Target, the dual-specificity RNA pseudouridine synthase RluF from Burkholderiales (possibly just one domain of it): MTDDDTAIRLAKRVAELLCCSRREAELYIEGGWVQVDGRVVEEPPARVRSGQAVTVAPGARPQPIPPATLLWNHRAGDPIALPADGPQGGPQRVLRRQLAGQECVAPLERAASGLVVFTQDHRIGRRLVEEAALVEHEFNAEVRGRPSDAALRDLAMGARSLGCTACKASVSSHGDDVSGLRLAVKGWSGGLRAERWFRDAGLQLLALRRIRIGRIPLAGLEPGRWRFLAAHERF

Starting binder, a 79-residue minibinder: MDIQEQVEDALQELFIKLNNPNPTEEQAARALREVEEKLGISLTEEQRREVVRRAMEIMREYREELERRFGLYGGRRRR

Here is the predicted structure of the unmutated complex.
Amino acid sequence: MTDDDTAIRLAKRVAELLCCSRREAELYIEGGWVQVDGRVVEEPPARVRSGQAVTVAPGARPQPIPPATLLWNHRAGDPIALPADGPQGGPQRVLRRQLAGQECVAPLERAASGLVVFTQDHRIGRRLVEEAALVEHEFNAEVRGRPSDAALRDLAMGARSLGCTACKASVSSHGDDVSGLRLAVKGWSGGLRAERWFRDAGLQLLALRRIRIGRIPLAGLEPGRWRFLAAHERF
Amino acid sequence: MDIQEQVEDALQELFIKLNNPNPTEEQAARALREVEEKLGISLTEEQRREVVRRAMEIMREYREELERRFGLYGGRRRR
Repeated sequence: MTDDDTAIRLAKRVAELLCCSRREAELYIEGGWVQVDGRVVEEPPARVRSGQAVTVAPGARPQPIPPATLLWNHRAGDPIALPADGPQGGPQRVLRRQLAGQECVAPLERAASGLVVFTQDHRIGRRLVEEAALVEHEFNAEVRGRPSDAALRDLAMGARSLGCTACKASVSSHGDDVSGLRLAVKGWSGGLRAERWFRDAGLQLLALRRIRIGRIPLAGLEPGRWRFLAAHERF
Repeated sequence: MDIQEQVEDALQELFIKLNNPNPTEEQAARALREVEEKLGISLTEEQRREVVRRAMEIMREYREELERRFGLYGGRRRR
């Protein structure tokens, strides 16, 4: 009969199935709640035939999906790119639309490690890029030898000369060959080559790790893994 | 900034611009031109080829490492 080969929009089929508006049906689809023949379909313009099974997951809600922000613990040496694996702390549902169009708004040099931020949210991009003077970044660094107080002051002055609004540097640990430093930098504007910055202060940088941006710490996130920024979290 | 530092800076910025663990050479070359504009530098054609070659090599090594760590690789699925 005529109805078994006719394709219609998935949103129409979902609206009929759930007795909801077409807009609500689109929200169910965009939210990843809808499967066609056992596969999730996220695109409302998709078409279905009468013989295909359309199901909606329990607990589905017809709500818009907000722009996503990703926190990545970059491993030193890796290129700056989105991780290929799922988020740490799964089983979070990850929608293709949440990964598409991500922009890196808090990059690191490939040789550095630690917190990197990608976002689809223009407000977070504005906060971390345009309003960078208001945001503090915290780093752990390792340097050769035992830095003098003068070298730490020169390091902080170097950061300010390169456009940061504030920089504090202190020794976190001393060793015979390697010392640990803690750095707090406000107004970080990316693109700074860390080895050169340290060298100009008379220091040999061995490792740099960003452990916090604003109020968001790296803690708990394993190297090479990523997670979503939670709805209550603010930089 | 000397020539070697310009090449290194370009490479680092190229990774940020690409934001893609499996770029094509064409994508990398196109992105590099935008990087040169951002940094205010002009690389020779030989230098551009070197930056792209190094980027592709590093990306390939990264994809191989992801395969070892997680059993993930994008290259085969992209064909």

The site is mostly target loops: Arg75 through Asp85, which includes Pro79 and Ile80, and Gln102 through Arg110, with Arg193, Arg196 and Arg225 also on the surface. The binder meets it with helix 1, the following loop and helix 3. All structures and binding effects here are computed, not measured, and could be mistaken. Each design makes replacements in the working design, meaning the best binder so far.

The first design combines Ile16→Lys, Tyr62→Phe and Phe70→Tyr. Ile16, in helix 1, rests on the target's Ile80 and Pro107; in helix 3, Tyr62 lies against target Asp78 and Pro79, and Phe70 against Arg225. Due to these replacements, the predicted interaction is badly undermined. No reliable bound structure emerges. A lysine charge among nonpolar side chains is a plausible cost, but the three effects cannot be separated.

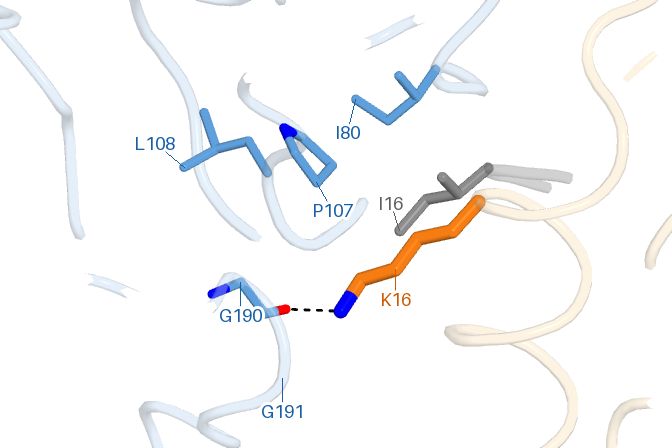
Ile16→Lys near target Ile80, Pro107 and Leu108, with the old side chain gray, the new one orange and target residues blue. These views use one predicted model apiece and draw its polar contacts as dashes; the text counts only contacts that most of the models share.

Next is Asp9→Asn, at a helix 1 residue that forms a salt bridge with the target's Arg196. The prediction for Asp9→Asn: a worse binder. Its placement is uncertain. Asparagine keeps the shape but drops the charge, which probably matters while this position pairs with Arg196.

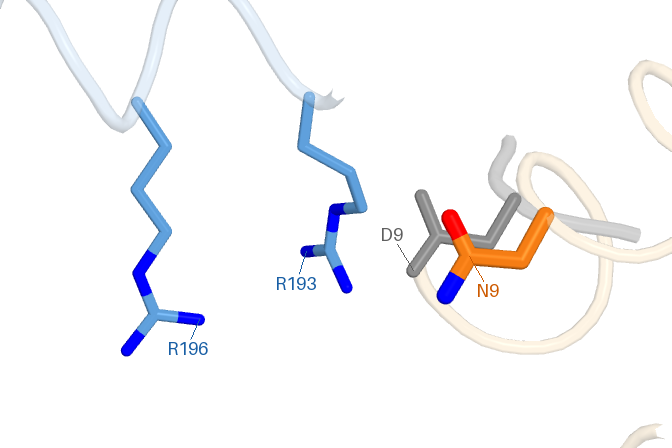
Asp9→Asn with target Arg193 and Arg196.

Asp9→Asn then comes with Gln12→Met and Phe15→Tyr, all in helix 1. Asp9 pairs with target Arg196, Gln12 touches Glu109, and Phe15 sits against Pro79 and Arg110. The computed call on this trio: far worse. There is no trustworthy pose. Besides losing the acid, the binder puts a greasy methionine by charged residues and a hydroxyl on a packing ring, and either could add to the damage.

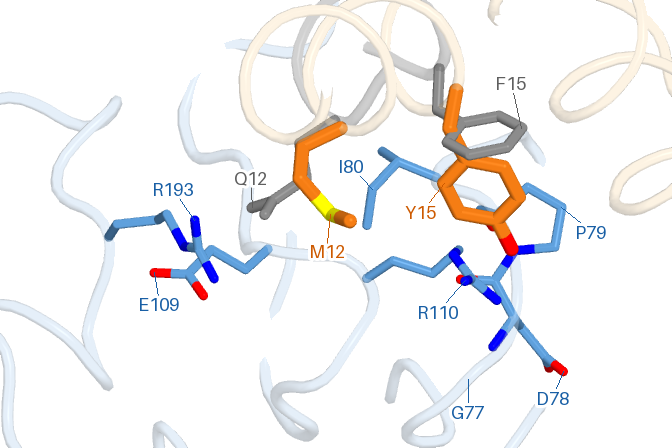
Gln12→Met and Phe15→Tyr, laid onto the earlier pose, near target Pro79, Glu109 and Arg110.

Another design carries Glu8→Ala, Pro21→Val and Met59→Gln. Glu8 in helix 1 has no steady partner, loop residue Pro21 touches the target's Ala81, and Met59 in helix 3 covers its Pro79. After these replacements, the binder likely binds much more loosely. It finds no convincing position. A more flexible loop or a polar amide against Pro79 might be responsible.

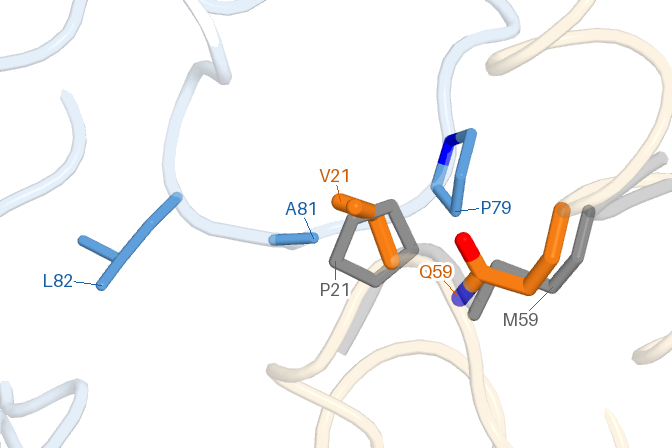
Pro21→Val and Met59→Gln, laid onto the earlier pose, with target Pro79, Ala81 and Leu82.

Arg69→Lys changes a helix 3 residue lying close to the target's similarly charged Arg75. The model suggests that this leaves affinity about where it was. Lysine is still positive and still near Arg75, so any repulsion presumably persists, and binder Glu65 now sits near another acid, target Asp78. The starting binder remains the working design.

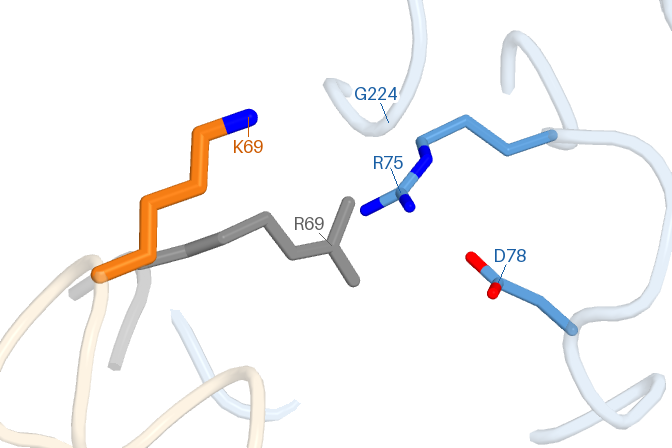
Arg69→Lys with target Arg75, Asp78 and Gly224.

Gln12→Asp and Ile16→Leu come together in helix 1, where Gln12 touches target Glu109 and Ile16 rests on Ile80 and Pro107. What the pair does to predicted binding is strengthen it. Asp12 forms salt bridges with the target's Arg110 and Arg193, while Leu16 nestles against its Ile80, Cys104 and Phe118. Some contacts go: binder Asp9 leaves Arg196, Asn19 loses its hydrogen bond to the Gln102 backbone, and Ile58 leaves Arg110. An acid between arginines and a leucine in a nonpolar patch both make chemical sense, so neither gets sole credit. This becomes the working design.

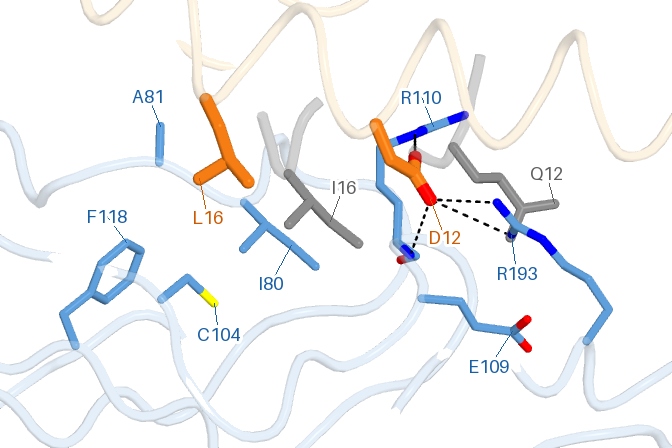
Gln12→Asp and Ile16→Leu with target Ile80, Cys104, Arg110, Phe118 and Arg193.

On that background come Glu8→Gln, Glu65→Lys and Leu72→Met. Glu8 only grazes target Arg110 and Arg193; in helix 3, Glu65 has a salt bridge with Arg75 and Leu72 leans on Asp85. Due to the three replacements, the modelled interaction is severely undermined. No dependable complex is found. Placing a positive lysine beside Arg75 is one suspect, though it is not tested alone.

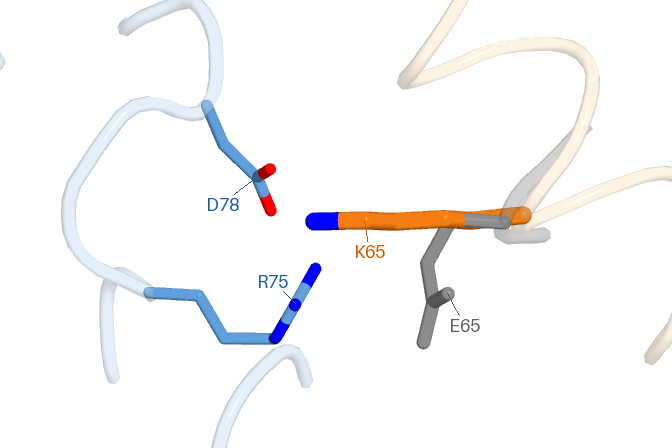
Glu65→Lys, laid onto the earlier pose, with target Arg75 and Asp78.

Ile58→Val shortens a helix 3 side chain that now touches the target's Pro79. The forecast for Ile58→Val: a much worse binder. The binder cannot be placed with confidence. Only a methyl group is removed, which suggests that the fit around Pro79, or the binder's own packing there, has little slack.

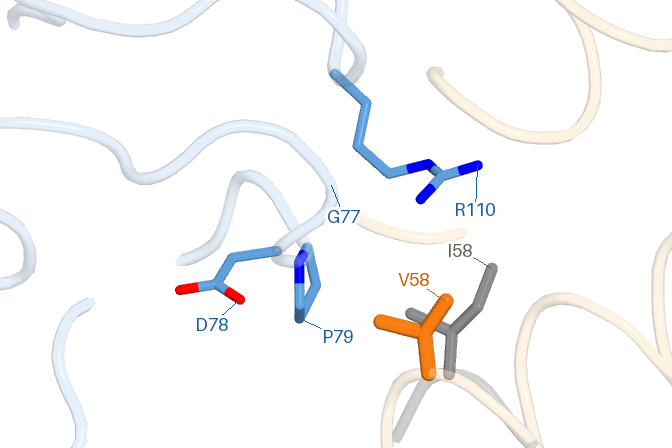
Ile58→Val, laid onto the earlier pose, with target Asp78, Pro79 and Arg110.

Asn19→Leu alters the loop after helix 1, where Asn19 lies against target Leu82. The predicted call: far worse. No clear binding mode remains. In the starting binder, Asn19 hydrogen-bonds to the target backbone; leucine's side chain cannot do that, so this spot probably needs a polar group.

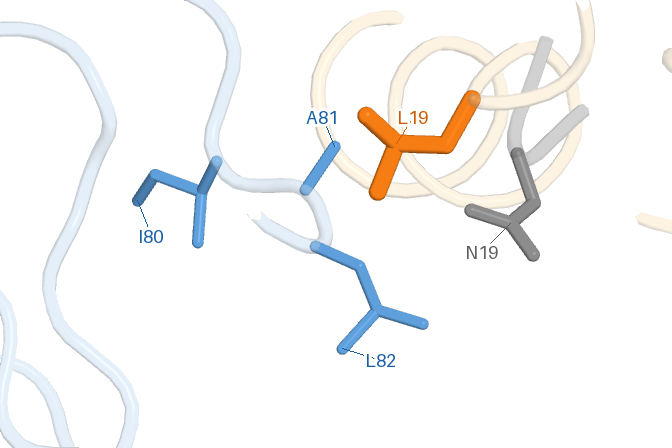
Asn19→Leu, laid onto the earlier pose, with target Ile80, Ala81 and Leu82.

Met59→Ala trims another helix 3 residue resting on the target's Pro79. After Met59→Ala, the binder likely binds far more loosely. The pose is again unreliable. Alanine is presumably too short to cover the proline ring.

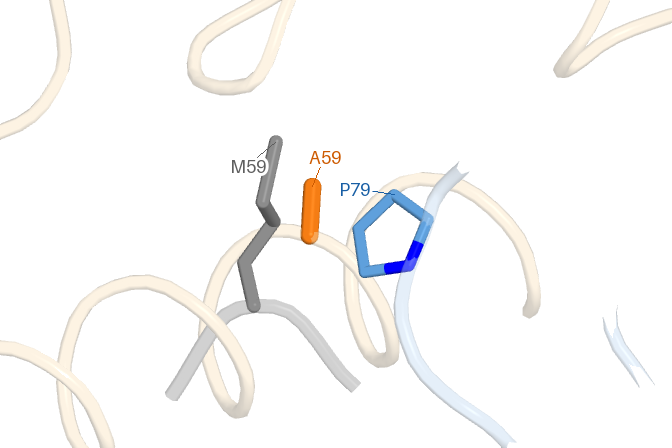
Met59→Ala with target Pro79.

Asp9→Asn now appears with Ala10→Leu and Asn20→Asp. Asp9 at this stage pairs with target Arg193, while Ala10 in helix 1 and Asn20 in the loop have no steady target contact. The model suggests that the set leaves affinity higher than before. Asn9 hydrogen-bonds to Arg193, Leu10 stays off the target, and Asp20 brushes Ala81. Binder Asn19 gains a hydrogen bond to the Leu82 backbone, and Asp12 loses its salt bridge to Arg110. Asp9→Asn alone was unfavorable earlier, but with Asp12 now serving Arg193, that charge may be dispensable. The contacts do not reveal which replacement helps; all three enter the working design.

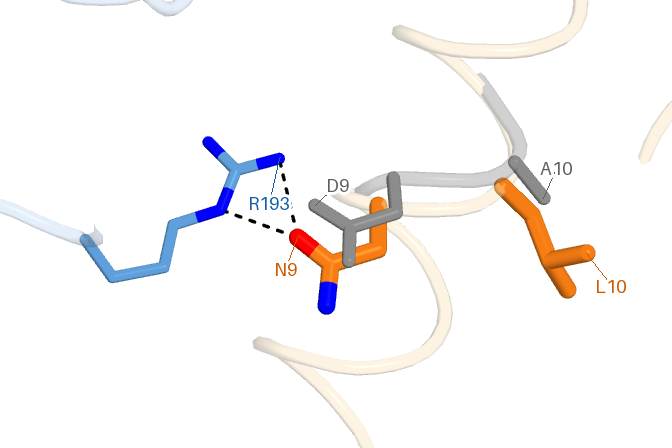
Asp9→Asn and Ala10→Leu with target Arg193.

Tyr62→Arg replaces the helix 3 ring lying on target Asp78 and Pro79. What it does to computed binding is weaken it greatly. No credible pose results. Although arginine could in principle pair with Asp78, it gives up the aromatic face against Pro79 and brings positive charge toward Arg75, a likely poor trade.

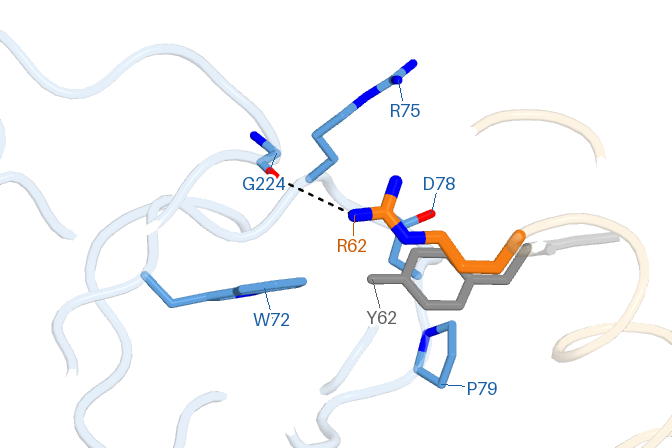
Tyr62→Arg with target Trp72, Arg75, Asp78 and Pro79.

Phe70→Asn changes the helix 3 residue that leans on the target's Arg225. Due to Phe70→Asn, the predicted interaction is reinforced. Asn70 makes only glancing contact with target Asp85, binder Tyr73 leaves Ala84, and binder Asp12 comes near the like-charged Glu109. These contacts do not explain the gain; perhaps a small polar residue suits this charged edge better than a ring. Asn70 joins the working design.

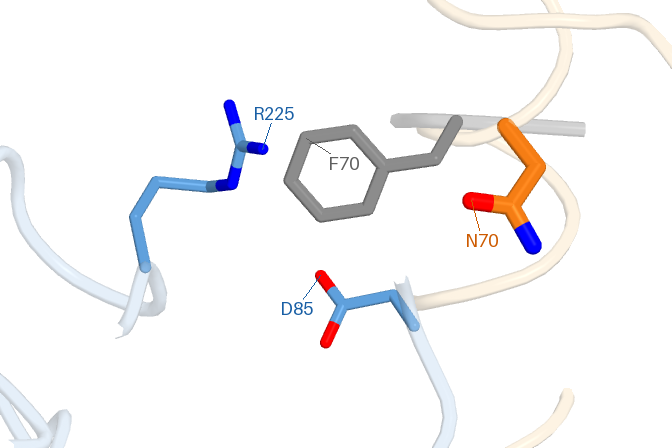
Phe70→Asn with target Asp85 and Arg225.

Then come Leu16→Lys, Met59→Leu and Glu65→Leu. Leu16 sits on target Cys104 and Pro107, Met59 on Pro79, and Glu65 pairs with Arg75. The prediction for this combination: a much worse binder. Lys16 keeps Cys104 but loses Pro107, Leu59 still touches Pro79, and Leu65 meets Arg75 without a salt bridge. Binder Asp12 moves away from Glu109 and loses a hydrogen bond to the Arg110 backbone. Both designs with Lys16 fare badly, hinting that the patch dislikes charge, though neither isolates it.

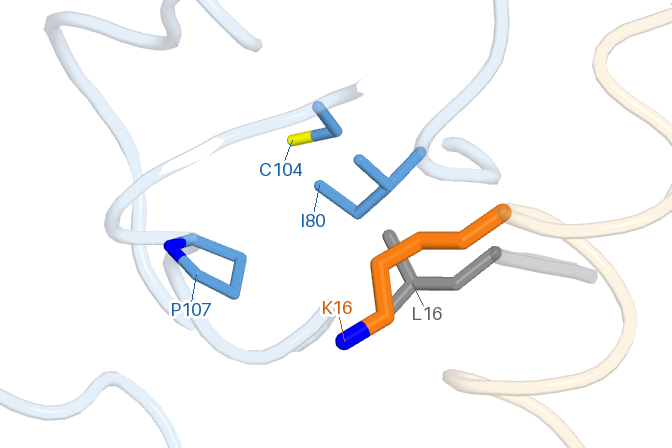
Leu16→Lys with target Ile80, Cys104 and Pro107.

Glu65→Gln neutralizes the binder's partner in the salt bridge with target Arg75. The computed call: better. Gln65 hardly reaches Arg75, but binder Pro21 gains contact with Pro83, and Tyr62 now touches Trp72 and hydrogen-bonds to the Ala84 backbone. Releasing the bridge may let the binder settle more closely, or remove repulsion from target Asp78. The replacement is kept in the working design.

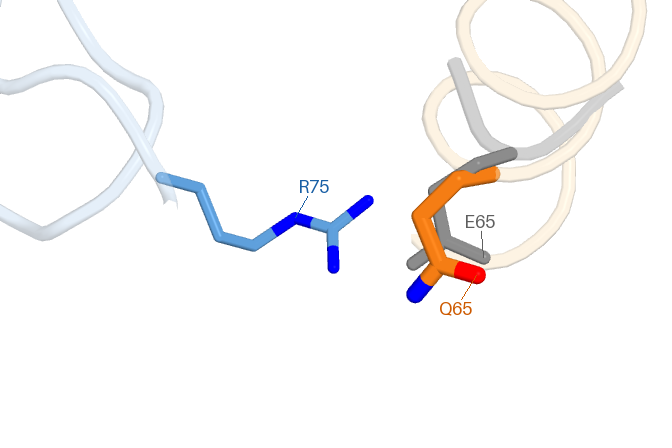
Glu65→Gln with target Arg75.

Asp12→Met is paired with Pro21→Phe. Asp12 has a salt bridge to target Arg193 and a hydrogen bond to the Arg110 backbone, and Pro21 fits along Leu82, Pro83 and Ala84. After the two replacements, the binder likely binds much more loosely. It adopts a different pose, with Met12 skimming target Ala219 and Phe21 on Arg209. Losing a charged anchor and enlarging a snug loop residue could each disrupt the original fit.

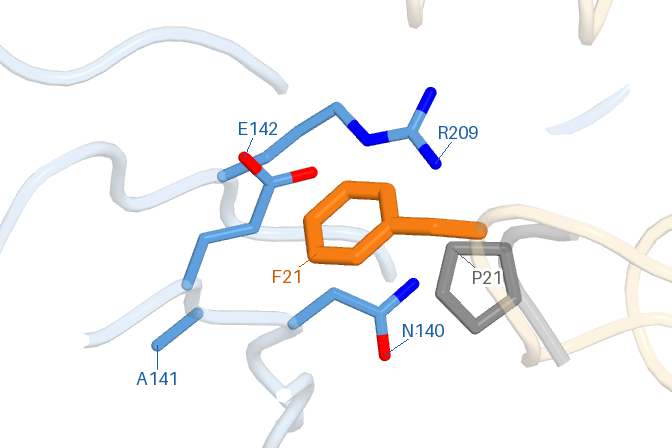
Pro21→Phe, with the old binder laid onto the new pose, near target Asn140, Glu142 and Arg209.

The best design overall carries Asp9→Asn, Ala10→Leu, Gln12→Asp, Ile16→Leu, Asn20→Asp, Glu65→Gln and Phe70→Asn. It is predicted to bind far better than the start, with a confidently modelled interface.

Its sequence: MDIQEQVENLLDELFLKLNDPNPTEEQAARALREVEEKLGISLTEEQRREVVRRAMEIMREYREQLERRNGLYGGRRRR

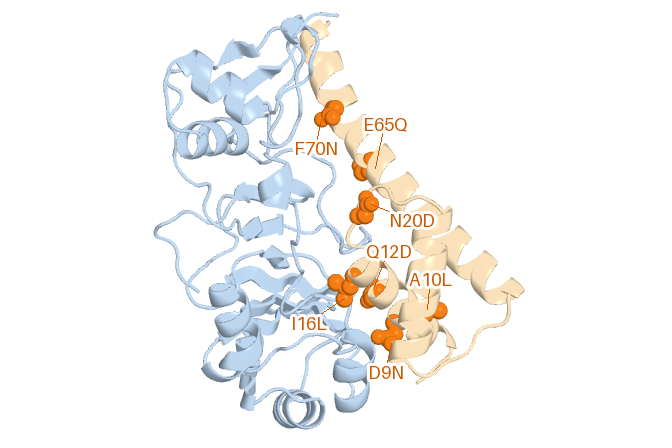
The whole final complex, with the target pale blue, the binder pale orange and side chains that differ from the start as orange spheres.

For this target, the predictions favor surrounding Pro79 with sizeable nonpolar or aromatic side chains: binder Phe15, Ile58, Met59 and Tyr62. Single replacements give the clearest evidence, arguing against shrinking 58 or 59 and against arginine at 62. They also favor Asn19, whose amide suits the backbone of target Leu82 and Gln102. Leucine at binder position 16, against target Ile80, Cys104 and Pro107, and proline at 21, along Leu82 to Ala84, look suitable too, although these positions only change in combinations.

Acids on helix 1 complement the target's arginines, with binder Glu5 at Arg196, Glu8 at Arg110 and Asp12 at Arg193. Not every salt bridge pays, however: the predictions prefer neutral, polar glutamine at binder position 65 and asparagine at 70, and accept asparagine at 9 in a design that also has Asp12, Leu10 and Asp20. They caution against leucine at 19 and, less firmly, against lysine at 16 or 65, methionine at 12 and giving up the proline at 21.